The starting design was a 116-residue nanobody modelled against the ribosome maturation factor RimM of Burkholderia orbicola. It sat across a strand, a loop and a short helix of the target, using all three CDRs and part of its framework. Every complex described here was a computer model, so the outcomes are predictions rather than measurements.

Target sequence: MAGHDSGNARRGRASFGAFVRKPVERDSVANAGQAAEPGSPEATQAWPDDAVEVGAVVDAYGLKGWVKVATHADAGRGGDALLNARRWWLERGAERLSVRIMQSKTHSDTVVAQPAGVSDRDAALSMRGFRVFVRREDFPALAADEFYWVDLIGLEVVNEQSVALGKVSGMIDNGVHSIMRVEYPATGKDGQPTTDERLIPFVGVYVKTVDQAARRIVVDWEADY

Starting nanobody: QVQLVESGGGLVRTGGSLRLSCAASGSNFNLSVMKWYRQAPGLQREWIATILKENVIGYASSVEGRFTGSRENEETVYLYLNNLEPEDTAVYYCEVFAGPDGEYYWGQGTQVTVSS

Backbone model:
């Protein structure tokens, strides 16, 4: 049966992924010295071409206008994008809103944040059900061996002998590391076309290169594993 | 309960301007989120703008740059309609999320008619 990974009504949208950690903290302050933009509240901005859905507002948090966002990444990786972004885009039905985020932090397995201009619980409650998007360009930079799941989905997977193994259709977090779901065409028992999948751990033992420009991942993996 | 009254509609020429207002009344209410909608004959109601206590956080693309929302005080919001076109002809409604039950309330609307 179709591998149902919560890609339901949002099927046309990629799930995002991230793994560990850490924005590189740089010491560029000396150069940046910029116009620390005083809160000129631009009311809206156009919906970006690179918006990535990272969660949904599920509730108010407290009494002072904070909202609680359930992230789509079950490992909390989408939480990094939410925490890093200074602006979120929100969509619910026809409503498309753009809000600057004044503060955000993790809370259990969710992100809580205070959007600019949302200052009481009623305003926060009215935000329930908005799907939350962040621009791909606002995702934190990653180390060279780290990749967001959203950037891996759709890449071709080949082994070191150049045998095609399939395309990445999704990612799984088993609590220890990420696992690629690699789908490939197959033949069912009656000769009918079907789709099968390989589960390949995204770790250096197996993953040898990730070439996003060529849209290809090379793994140490046998086609008959 | 909260009651809403929209006003300021009328007949105006293409290129003209109007100021709509929405005034809320009732007891023990907090007008934290107010929205403007419009409905042209034969069409579905169209969201126009979402106004918080201190700022506007969204406009429909069909009106952005021409319409401006603002809040006068905790009970009254405005929608300034500039450079009106015949396609802006509609009944304009405000909606609030307020009251002790946290429910949505609507006014009866104000008619805007834009003539060539």

Residues are numbered sequentially along each chain, not by an antibody scheme. Along the target strand, binder K35 and T50 made a salt bridge and a hydrogen bond with E95, although K35 also lay near the target's like-charged R92. Binder W47 and I57 covered target L97, and I57 paired its backbone with target S98. In the target loop, D120 held binder S32 and K53, while binder V33 and F97 rested on the helix.

The first mutant combined N30Y in CDR1 with L52Y and G58F in CDR2. N30 had grazed target D120 and D122, L52 had leaned on G117 and V118, and G58 had skimmed A43, T44, R96 and L97. It ranked far lower than the start. No reliable pose emerged, perhaps because the added rings could not all be accommodated.

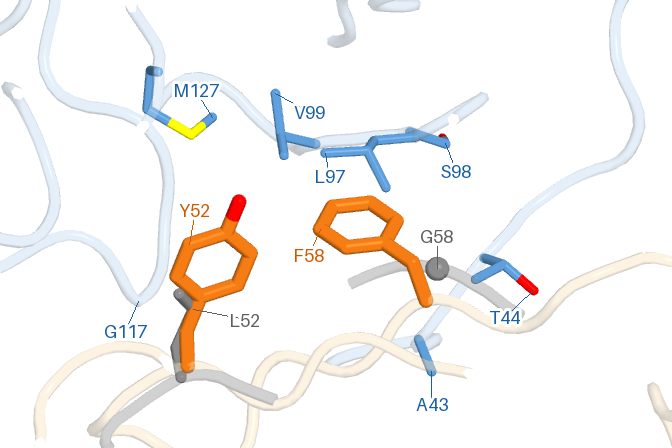
L52Y and G58F laid onto the earlier pose near target L97, S98 and G117, with old side chains gray, new ones orange and target residues blue. In every panel, a dashed line is a polar contact in that particular model; the text follows the consensus of the predictions, so the two can differ.

G58T was then tried alone, at the glycine beside target R96 and L97. The calculation strongly disfavored it. The complex could not be placed with confidence, suggesting that a side chain branching so close to the backbone fitted poorly there.

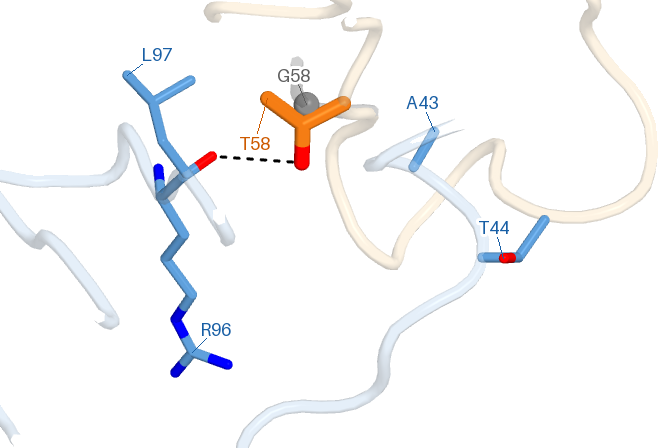
G58T beside target A43, T44, R96 and L97.

The next mutant carried S32Y, K35R and F97Y. These replaced the hydrogen bond donor to target D120, the lysine paired with E95, and the CDR3 ring lying on D122, L125 and S126. The modelled interaction became much weaker, and no dependable pose was found. Each mutation enlarged an existing contact residue, so none could be singled out.

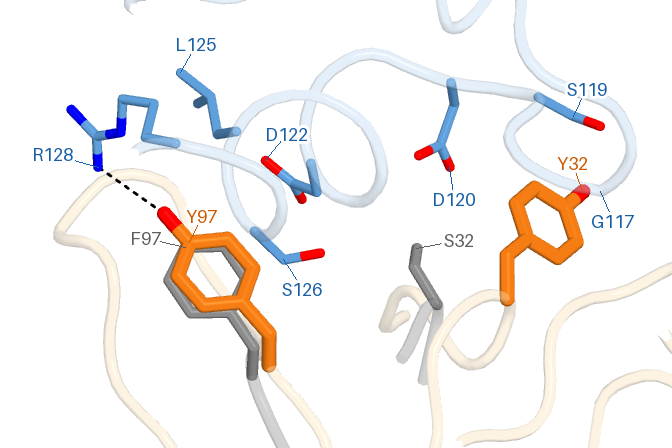
F97Y and S32Y with target D120, D122, L125 and S126.

N30S, L52W and G58I returned to the light contact with target D120, the leucine on G117 and V118, and the glycine near L97. This mutant ranked lower, and its placement was uncertain. Crowding by tryptophan or the branched isoleucine was a plausible cause.

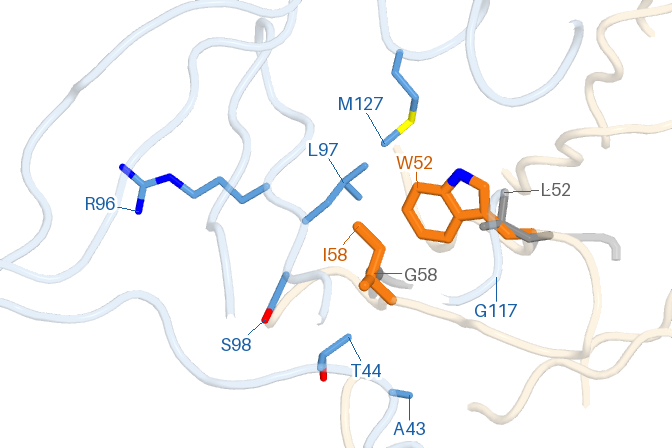
L52W and G58I laid onto the earlier pose near target R96, L97, G117 and M127.

V33R altered the CDR1 valine resting against target A123. It was heavily disfavored and gave no credible pose. A long, charged side chain probably suited this small nonpolar contact badly, even with acidic target residues nearby.

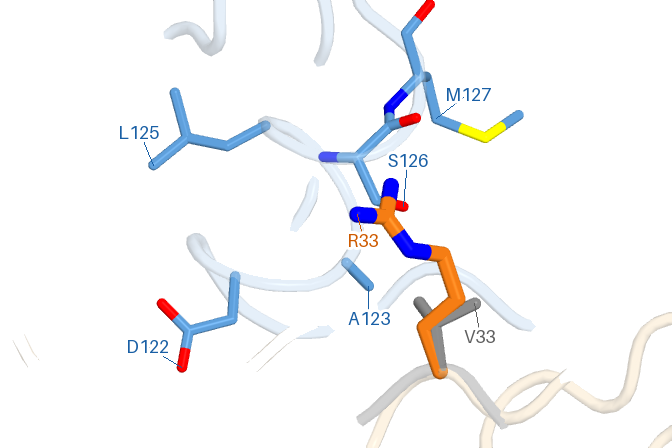
V33R laid onto the earlier pose beside target D122, A123 and S126.

E54D, G58N and P100E came next. Neither E54 in CDR2 nor P100 in CDR3 had touched the target consistently, and G58 had only brushed it. The modelled interaction grew much stronger, and this mutant became the working design. In a shifted pose, N58 lay against target L97 and hydrogen-bonded to the backbone of S98. Binder I57 gave up both of those partners, and W47 also left L97. Meanwhile, binder T50 settled on L97, K35 pressed against E95, and K53 formed a backbone hydrogen bond with G117. D54 and E100 made no lasting contacts. Asparagine's unbranched base and polar tip may have suited the strand edge, but the three mutations were never separated.

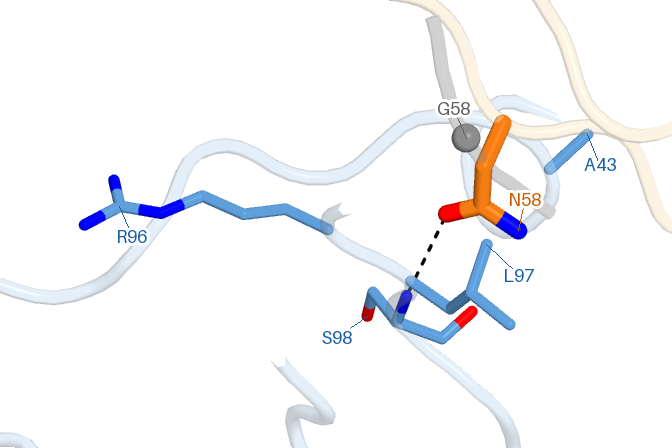
G58N with target R96, L97 and S98, the old binder laid onto the new pose.

On this background, N55D added a charge at a CDR2 residue with no regular target partner. The mutant ranked below the working design. The pose moved and D55 just reached target E42, so repulsion between the acids may have contributed.

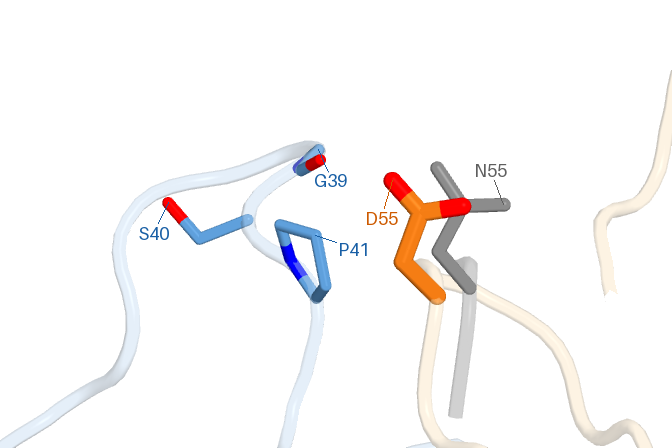
N55D near target G39, S40 and P41.

V33I, L52M and N58M changed the valine on target A123, the leucine now against G117 and M127, and the asparagine bonded to S98. The calculation disfavored them by a wide margin and settled on no trustworthy pose. Methionine could not reproduce the amide's hydrogen bond, which was one possible explanation.

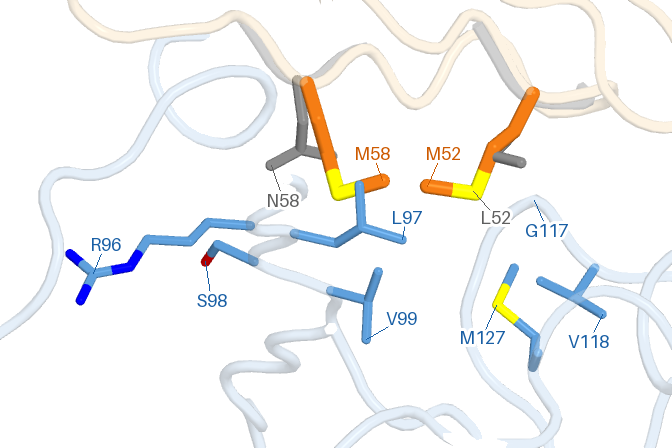
N58M and L52M laid onto the earlier pose near target L97, S98, G117 and M127.

F97M, G99A and Y105R all fell in CDR3. F97 had covered target D122, L125 and S126, G99 had glanced off D122, and Y105 had lacked a stable contact. A much weaker modelled interaction resulted. The pose shifted, and none of the new residues held on to the target. The flat aromatic ring had probably been a better match for the helix surface than flexible methionine.

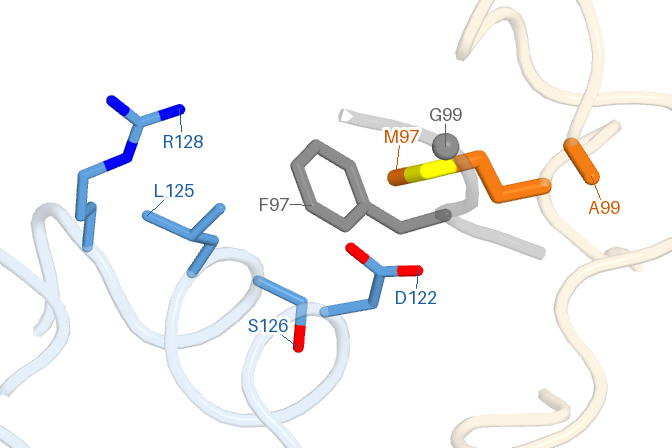
F97M and G99A near target D122, L125, S126 and R128.

Another mutant joined L52Y, N58H and G102D. L52 had contacted target G117 and M127, N58 had engaged L97 and S98, and G102 in CDR3 had no consistent partner. It ranked far below the working design. In a different pose, Y52 lay on target G117, V118 and A123, D102 formed a salt bridge with R128, and H58 only grazed S98 and V99. The new contacts apparently did not make up for the altered seating and the lost bond to S98.

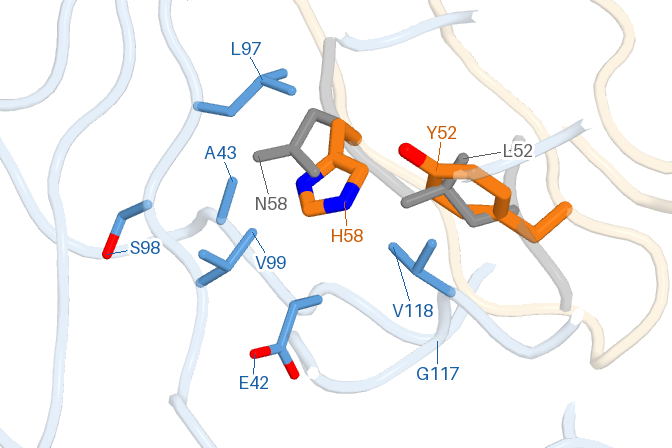
L52Y and N58H with target L97, S98, V99, G117 and V118.

N30D, S32M and F97Y replaced the CDR1 residues then hydrogen-bonded to target D120, along with the ring on the helix. The combination was strongly disfavored, leaving the pose unresolved. Removing hydrogen bond donors and placing an acid beside D120 were likely costs, although the tyrosine may also have mattered.

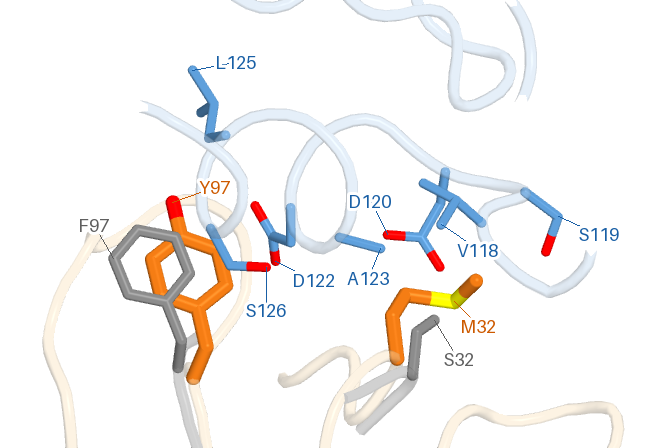
F97Y and S32M laid onto the earlier pose near target D120, D122, L125 and S126.

S32L, T50E and I57F affected the serine bonded to target D120, the threonine engaging E95 and L97, and an isoleucine now only brushing T44. The modelled interaction weakened sharply, with no convincing placement. Leucine offered D120 no hydrogen bond, and glutamate would be expected to repel E95.

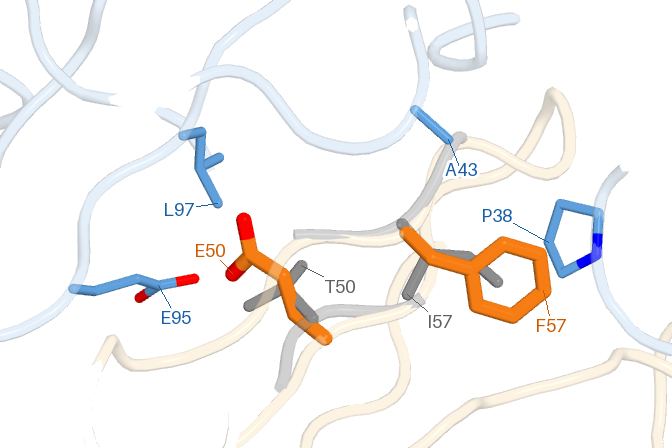
T50E and I57F laid onto the earlier pose near target A43, E95 and L97.

N55S, V56I and Y105R were tested together. Of the original residues, only V56 had steady contacts, against target A116 and G117. The mutant ranked far lower and could not be positioned reliably. Isoleucine might have overfilled that spot, but the contacts gave no clear explanation.

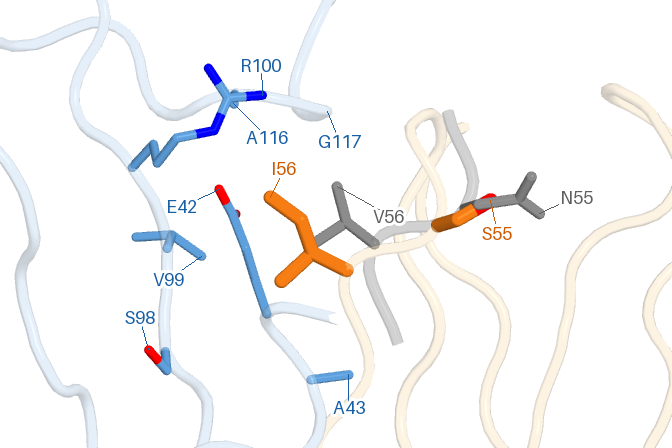
V56I and N55S near target E42, V99, A116 and G117.

G102D was then made by itself, at the CDR3 glycine that had no fixed contact. The calculation favored it, and it was carried into the working design. The pose shifted, and D102 formed a salt bridge with target R128, the likely source of the gain. This suggested that the earlier loss with G102D had come from L52Y, N58H or both.

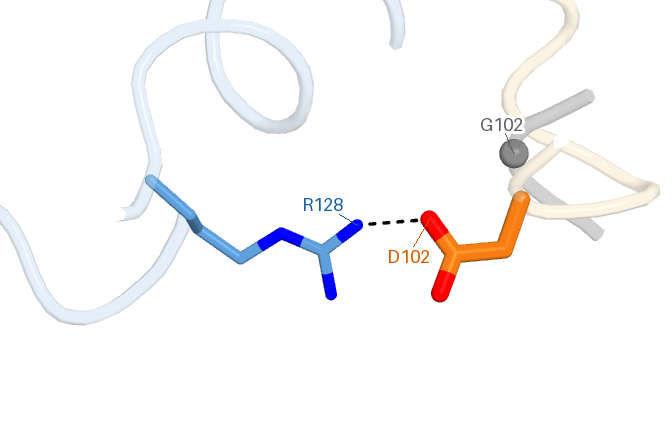
G102D with target R128.

N55G removed a side chain that, in the shifted pose, rested on target P41. The modelled interaction became far weaker, and no secure pose remained. Loss of that contact or a looser CDR2 could have been responsible. Together with N55D, this hinted that a neutral side chain was useful here.

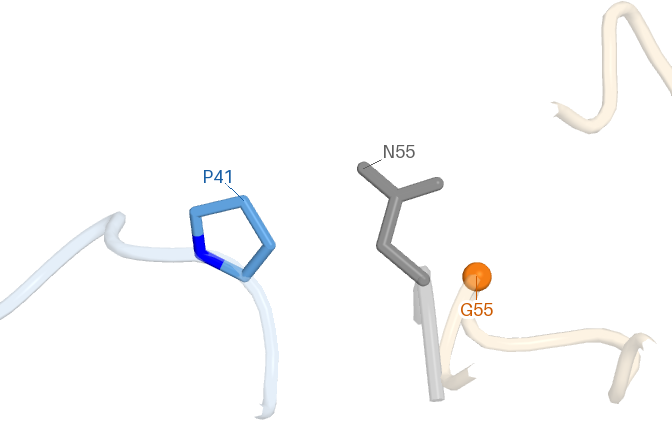
N55G laid onto the earlier pose beside target P41.

The best design overall carried E54D, G58N, P100E and G102D. It ranked far above the start and had a confidently predicted interface.

Final nanobody: QVQLVESGGGLVRTGGSLRLSCAASGSNFNLSVMKWYRQAPGLQREWIATILKDNVINYASSVEGRFTGSRENEETVYLYLNNLEPEDTAVYYCEVFAGEDDEYYWGQGTQVTVSS

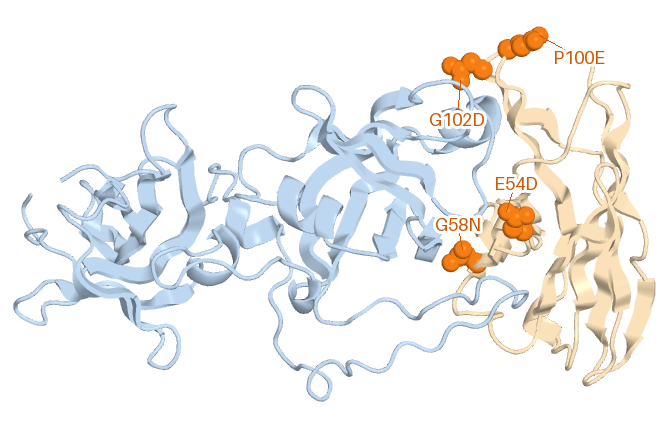
The final complex, with the target pale blue, the binder pale orange and side chains that differ from the start as orange spheres.

The predictions favored a binder that met this target's charges with complementary groups. Binder K35 and T50 served target E95, S32 and K53 served D120, and an aspartate at position 102 reached R128. Along the strand, the preferred design had asparagine at binder position 58, covering target L97 while bonding to the S98 backbone. Modest nonpolar side chains at binder positions 33, 52 and 56 fitted against target A123, G117 and A116, with phenylalanine at 97 on the helix and asparagine at 55 against P41. The clearest things to avoid were arginine at 33, threonine at 58, and aspartate or glycine at 55. Larger residues at 32 and 52, and an acid facing target E95, were also disfavored, although only in combination with other mutations.